Client: Which surface of the target does the binder cover?

Consultant: The target is an acyl carrier protein from an unclassified Streptomyces, and the binder covers a largely helical patch where leucines and valines lie among acidic side chains. All structures and binding effects here are computed estimates, which experiments would have to confirm.

Client: The target sequence is: MTTTDEDLIRRLMDLIKERIAQAAGIDAGNLEDDVLLFPDLAPDLGIDIDAPDVHTDPQVSLDSLDILDMLVAFEESFGVRYRVAGEGAEAVSPGLIATPRRIASFILSTVPPEQVAAGLRARRPG

The starting minibinder is: SSLREQALKFVEENKEEIEKIKKLLEEYKEEKKKGSPKAEEIKEKLIKAMEEAIEKHGKAAIFHIGLALKMVGDKELVKLWKEAEKAYKKKKQ

Co-folded model of the target and the binder:
């Protein structure tokens, strides 16, 4: 991973945390990169809540529509594609979107870095 | 394919189930407009139908079902879906 990729992943995680903060009505500055976004759904979706890169926060519990709104926005901004069923069965497991770091990592692994950077430059605050 | 395209495919493949949910929504709205106590009974049936859809299609389909219902474009349906998801989580705890 290059220095440019480290900058991009940080910026993506910060964007994701801003959207989480807006959805949950909390301060983005207190959110961890590894915070579990949907703890109430996690056991039923097979997410390993004991994974070292998964941390729980009582203030964070997004519903499926909060997550979908965010994912649709990322498809539009970055050209990433999320697959839940159909083509390539289980192409997007819920684990791939469980934390800000996992979401950012998936985007950066599937979208050219310059396209990610362009999407970040086009974004408006708030 | 995009998340929206996947949801459209889900709606087409499950047309009867989605229409059942939409029918319950219209019945709910009609009774609610009348101020009828039956509105609450229909709301409970609608929430149960949504929970049953989650269980029937597998837990990962929560995202497809939610987006499909959101694409119907009815704000009340989206509100009720959030209630159904919450109720589903409580039953599985």
């Amino acid at each position: 991973m290059t220095t440019t990729d480290e900058d991009l992943i940080r910026r993506l995680m910060d964007l994701i945390k801003e959207r989480i903060a807006q959805a949950a009505g909390i301060d983005a500055g207190n959110l961890e990169d590894d915070v579990l976004l949907f703890p109430d759904l996690a056991p039923d979706l097979g997410i390993d809540i004991d994974a070292p890169d998964v941390h729980t926060d009582p203030q964070v519990s997004l519903d499926s529509l909060d997550i979908l709104d965010m994912l649709v926005a990322f498809e539009e901004s970055f050209g990433v594609r999320y697959r839940v069923a159909g083509e390539g069965a289980e192409a997007v497991s819920p684990g791939l979107i469980a934390t800000p770091r996992r979401i950012a990592s998936f985007i950066l692994s599937t979208v050219p870095p310059e396209q990610v950077a362009a999407g970040l430059r086009a974004r408006r605050p708030g | 394919s995009s998340l929206r395209e996947q949801a459209l495919k889900f709606v087409e493949e499950n047309k009867e189930e989605i229409e059942k949910i939409k029918k319950l929504l219209e019945e709910y709205k009609e009774e609610k407009k009348k101020g009828s106590p039956k509105a609450e009974e229909i709301k409970e049936k609608l929430i149960k139908a949504m929970e049953e859809a989650i269980e029937k299609h597998g837990k990962a389909a929560i995202f497809h079902i939610g987006l499909a219902l959101k694409m119907v474009g009815d704000k009340e349906l989206v509100k009720l879906w959030k209630e159904a998801e919450k109720a589903y989580k409580k039953k599985k705890q």

Each trial alters the template, meaning the best design so far. What happens with binder Gln6 to Lys?

Consultant: It gives a poorer predicted binder. Gln6, in the first helix, hydrogen bonds to the backbone of target Tyr82 and Val84 and rests against Arg83. The lysine variant cannot be placed reliably, so its contacts are unknown. Plausibly an amide suits that backbone better than a positive charge beside an arginine.

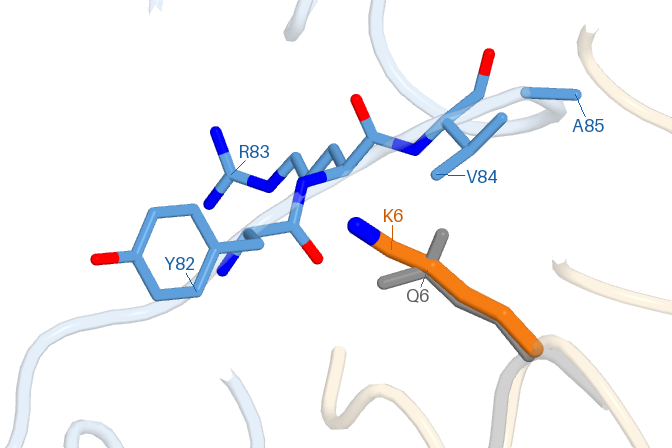
Binder Gln6 to Lys, overlaid on the earlier pose near target Tyr82, Arg83 and Val84, with the old side chain gray, the new one orange and target residues blue. In every panel, a dashed line is a polar contact in that particular model; the text follows the consensus of the predictions, so the two can differ.

Client: What about Leu3 to Phe, in the same helix?

Consultant: That is a much poorer predicted binder. Leu3 nestles among target Leu71, Val72, Glu75 and Tyr82, and its backbone hydrogen bonds to Glu75. With phenylalanine the pose is uncertain, though a rigid ring may simply be too bulky here.

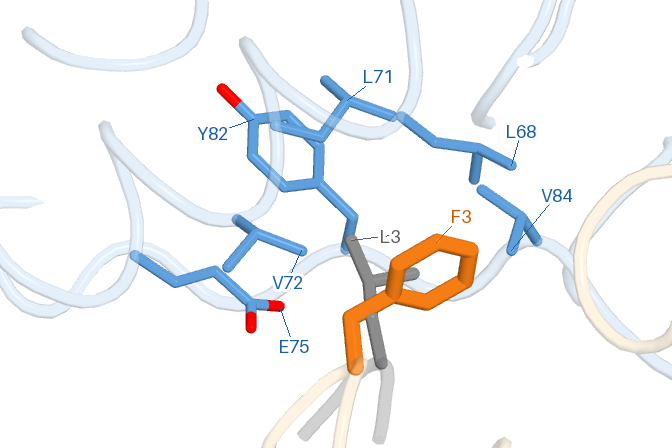
Binder Leu3 to Phe, with target Leu71, Val72, Glu75 and Tyr82.

Client: And Gln93 to Lys, at the binder's C-terminus?

Consultant: Predicted binding is essentially unchanged. Neither side chain keeps a lasting contact with the target, so the template stays.

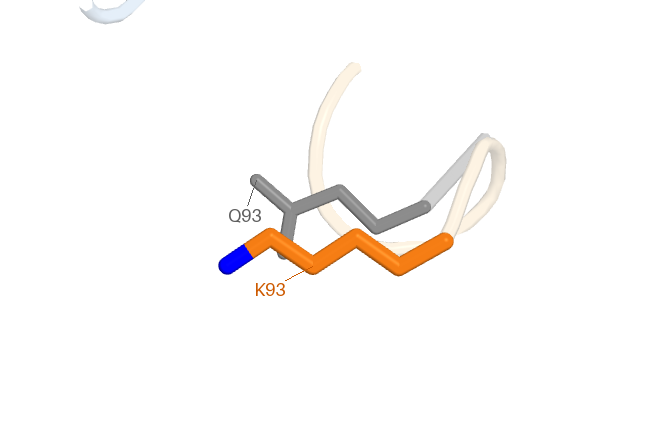
Binder Gln93 to Lys, with the old binder overlaid on the new pose and no target residue close enough to show.

Client: How does Trp81 to Leu fare, in the fourth helix?

Consultant: The result is a poorer predicted binder. Both residues touch target Leu65, but with leucine, binder Lys82 loses its salt bridge to target Asp63 and binder Lys89 leaves target Asp40. The large indole may help seat this helix.

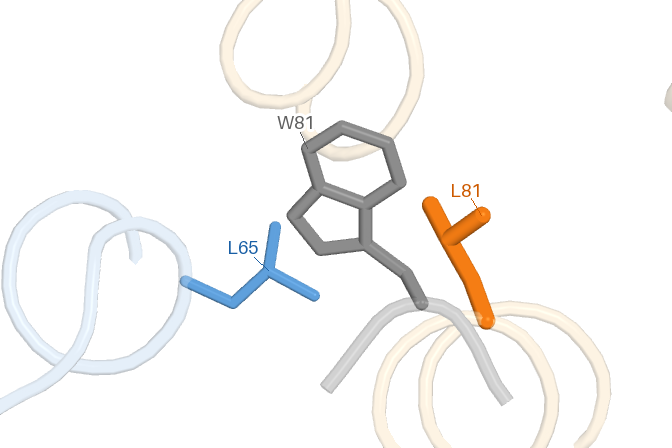
Binder Trp81 to Leu beside target Leu65, with the old binder overlaid on the new pose.

Client: Next door, what does Lys82 to Arg do?

Consultant: It makes a better predicted binder and becomes the template. Lysine pairs with target Asp63 and lies against Leu65. Arginine keeps those interactions and also forms a salt bridge with Asp66, probably because its broad guanidinium group can span neighboring carboxylates.

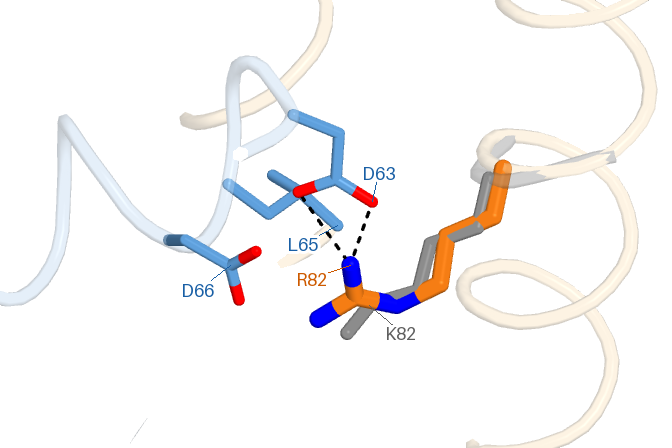
Binder Lys82 to Arg, with target Asp63, Leu65 and Asp66.

Client: What about Lys89 to Ile, farther along that helix?

Consultant: A better predicted binder emerges, and Ile89 joins Arg82 in the template. Lysine contacts target Asp40 and Leu41, with a salt bridge to the aspartate. Isoleucine touches the same residues without the bridge, while binder Gln6 and His64 lose contacts with target Val84. Those losses don't explain a gain, but a compact nonpolar side chain may cover Leu41 better.

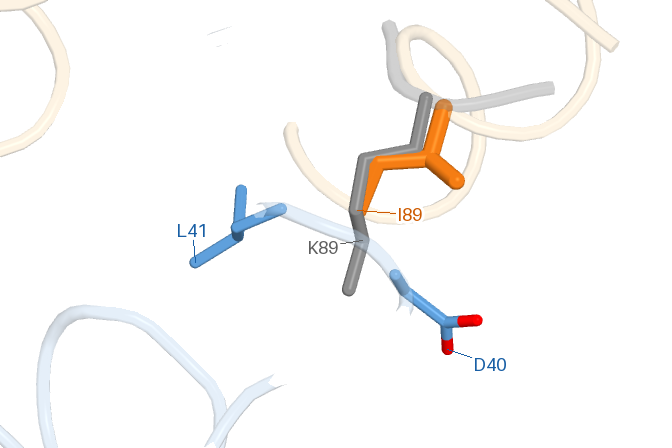
Binder Lys89 to Ile, with target Asp40 and Leu41.

Client: Back in the first helix, how about Leu3 to Gln?

Consultant: This variant is a far poorer predicted binder. Glutamine touches target Leu68 and Val72 and hydrogen bonds to the Tyr82 backbone, but gives up leucine's contacts with Leu71 and Glu75. Binder Ser2 picks up hydrogen bonds to Glu75, while binder Leu67 slips off Val72. Together with the phenylalanine result, this suggests the site needs both leucine's shape and its nonpolar character.

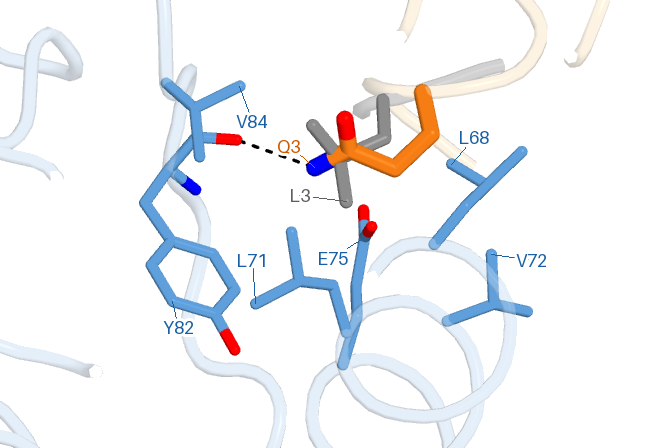
Binder Leu3 to Gln, with target Leu68, Leu71, Val72, Glu75 and Tyr82.

Client: What follows from Ile89 to Glu?

Consultant: Compared with the template, it is a poorer predicted binder. Glutamate still reaches target Asp40 and Leu41, but brings a negative charge close to the aspartate, and repulsion is a likely cost. Contacts shift elsewhere too, with binder Lys59 gaining target Asp44 and binder Leu67 losing Val72.

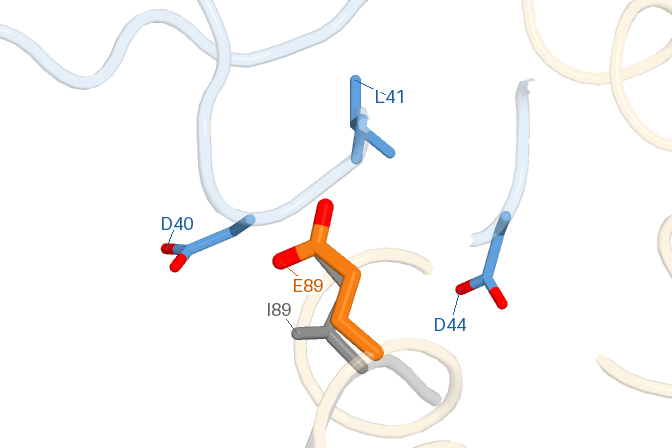
Binder Ile89 to Glu, with target Asp40, Leu41 and Asp44.

Client: And Leu67 to Pro, in the third helix?

Consultant: Proline yields a poorer predicted binder. Leu67 lies across target Leu68 and Val72, whereas proline reaches only Leu68. Binder Phe63 also loses Leu68, and binder Arg4 its salt bridge with target Glu76, although binder Ile62 gains Leu41 and Leu45. Lacking a backbone NH, proline may also strain the helix.

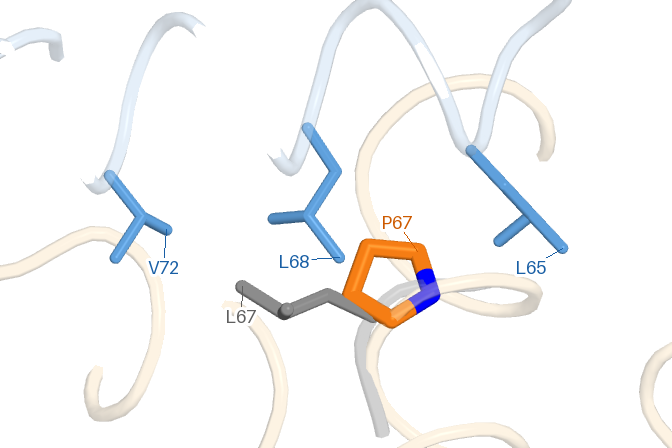
Binder Leu67 to Pro, with target Leu65, Leu68 and Val72.

Client: What does Ser2 to Thr do, in the N-terminal loop?

Consultant: As a predicted binder, it is about level with the template. Serine only grazes target Glu75 and Arg81. Threonine settles against Arg81, but this contact at the edge seems to add little.

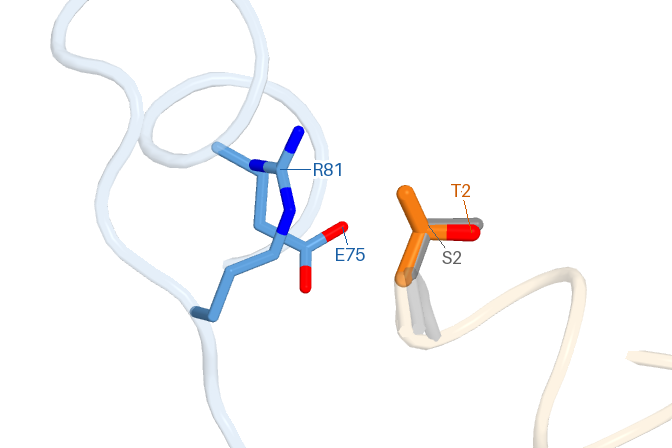
Binder Ser2 to Thr, with target Glu75 and Arg81.

Client: How about Glu17 to Asp?

Consultant: The prediction hardly moves. This first-helix position has no persistent target contact with either residue, and the mutation preserves its charge.

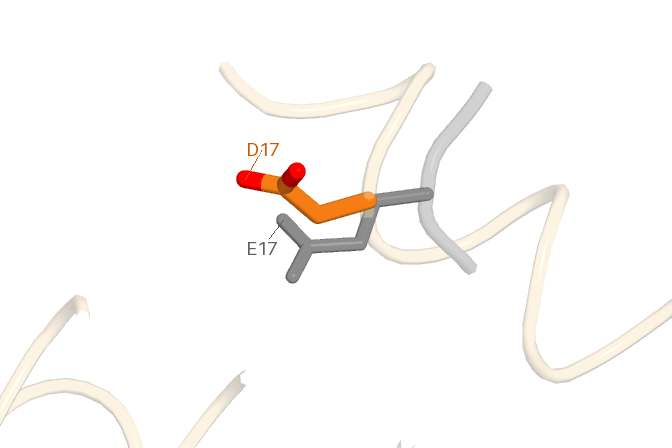
Binder Glu17 to Asp, with no target residue near enough to draw.

Client: And Val78 to Gln, in the fourth helix?

Consultant: It is neither a better nor a poorer predicted binder to any clear degree. Valine just brushes target Leu65, and the longer glutamine makes fuller contact, while binder Leu3 loses touch with target Val72. The template keeps valine.

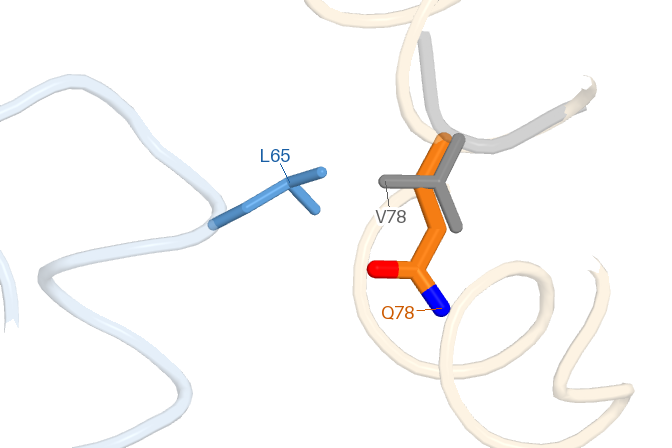
Binder Val78 to Gln, with target Leu65.

Client: What happens with Lys70 to Ala, in the third helix?

Consultant: Predicted binding stays about the same. Lysine lies against target Leu65 and Asp69 and forms a salt bridge with the latter, while alanine retains only a faint touch of Leu65. That bridge apparently contributes little, perhaps because water competes for the charges.

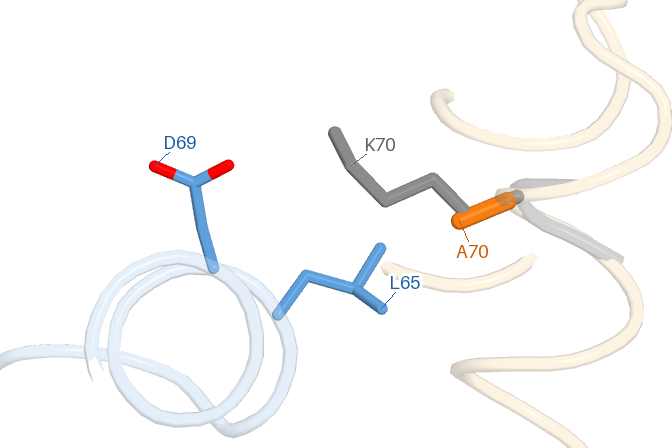
Binder Lys70 to Ala, with target Leu65 and Asp69.

Client: What about Leu67 to Ile?

Consultant: The isomer is a poorer predicted binder. It keeps target Leu68 but misses Val72, and binder Lys70 fits less closely against target Asp69. Isoleucine is similarly hydrophobic, but branches nearer the backbone, which probably changes its reach.

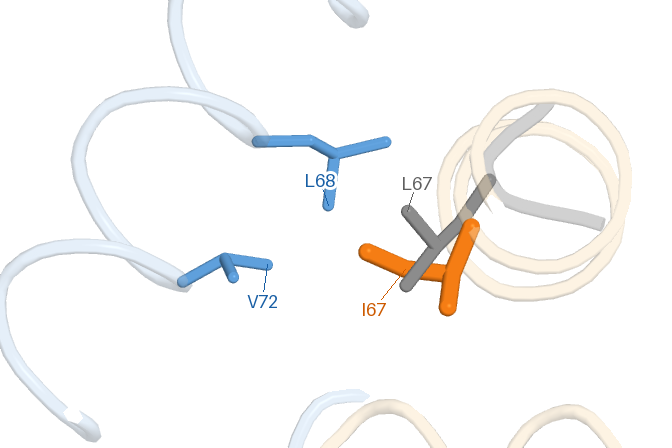
Binder Leu67 to Ile, with target Leu68 and Val72.

Client: How does Lys70 to Arg compare?

Consultant: It is a comparable predicted binder, so lysine stays. Arginine preserves the salt bridge to target Asp69 but loses the contact with Leu65. With alanine also tolerated, this position looks permissive.

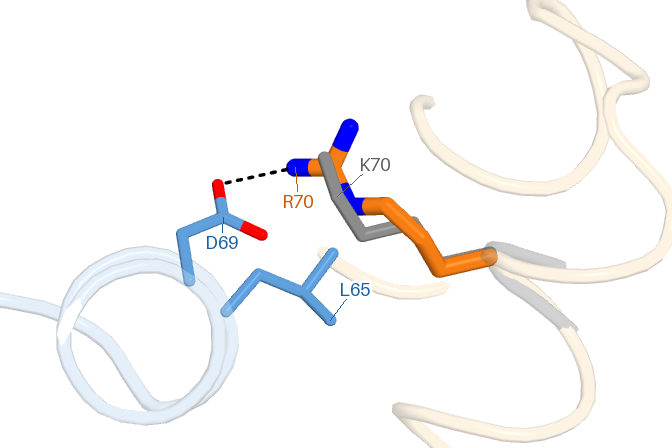
Binder Lys70 to Arg, with target Leu65 and Asp69.

Client: And Leu67 to Asn?

Consultant: Here the outcome is a poorer predicted binder. Asparagine puts a polar amide against target Leu68 and loses Val72. Among other shifts, binder Trp81 leaves target Leu65 and binder Glu85 leaves Leu41. Proline, isoleucine and asparagine all miss Val72, suggesting that leucine's reach matters.

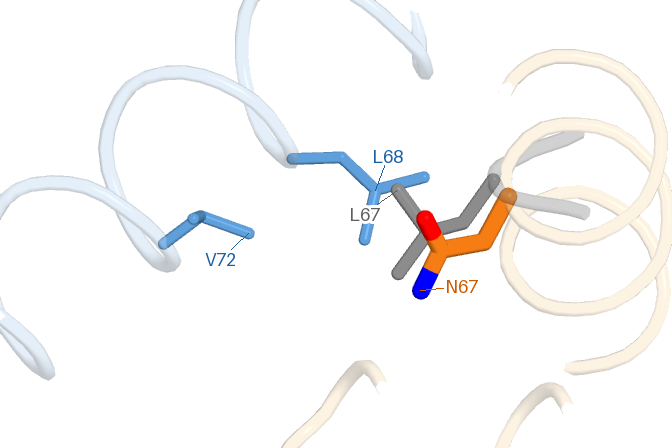
Binder Leu67 to Asn, with target Leu68 and Val72.

Client: Which design comes out best overall?

Consultant: The template carrying Lys82 to Arg and Lys89 to Ile is a far better predicted binder than the start, and its interface is modelled with confidence. Its sequence is: SSLREQALKFVEENKEEIEKIKKLLEEYKEEKKKGSPKAEEIKEKLIKAMEEAIEKHGKAAIFHIGLALKMVGDKELVKLWREAEKAYIKKKQ

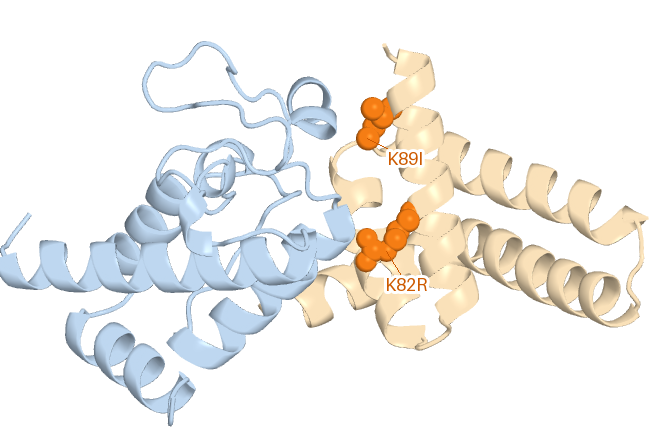
The final complex, with the target pale blue, the binder pale orange and the mutated side chains Arg82 and Ile89 as orange spheres.

Client: So what does this target want from a binder?

Consultant: The predictions favor closely fitted nonpolar contacts bordered by well-placed polar ones. On the binder, that means Leu3 among target Leu71, Val72 and Tyr82, Leu67 across target Leu68 and Val72, a large Trp81 against target Leu65, and Ile89 by target Leu41. They also favor binder Gln6 at the backbone of target Tyr82, and binder Arg82 between target Asp63 and Asp66. Binder Phe63 contacts target Leu45, Leu68 and Val84, and binder Glu85 hydrogen bonds to target Ser64, but neither is tested by mutation.

Binder positions 2, 17, 70, 78 and 93 tolerate the substitutions tried. The predictions argue against an aromatic or polar replacement for Leu3, lysine at position 6, a reshaped or polar side chain at 67, shrinking Trp81, and a negative charge at 89 beside target Asp40.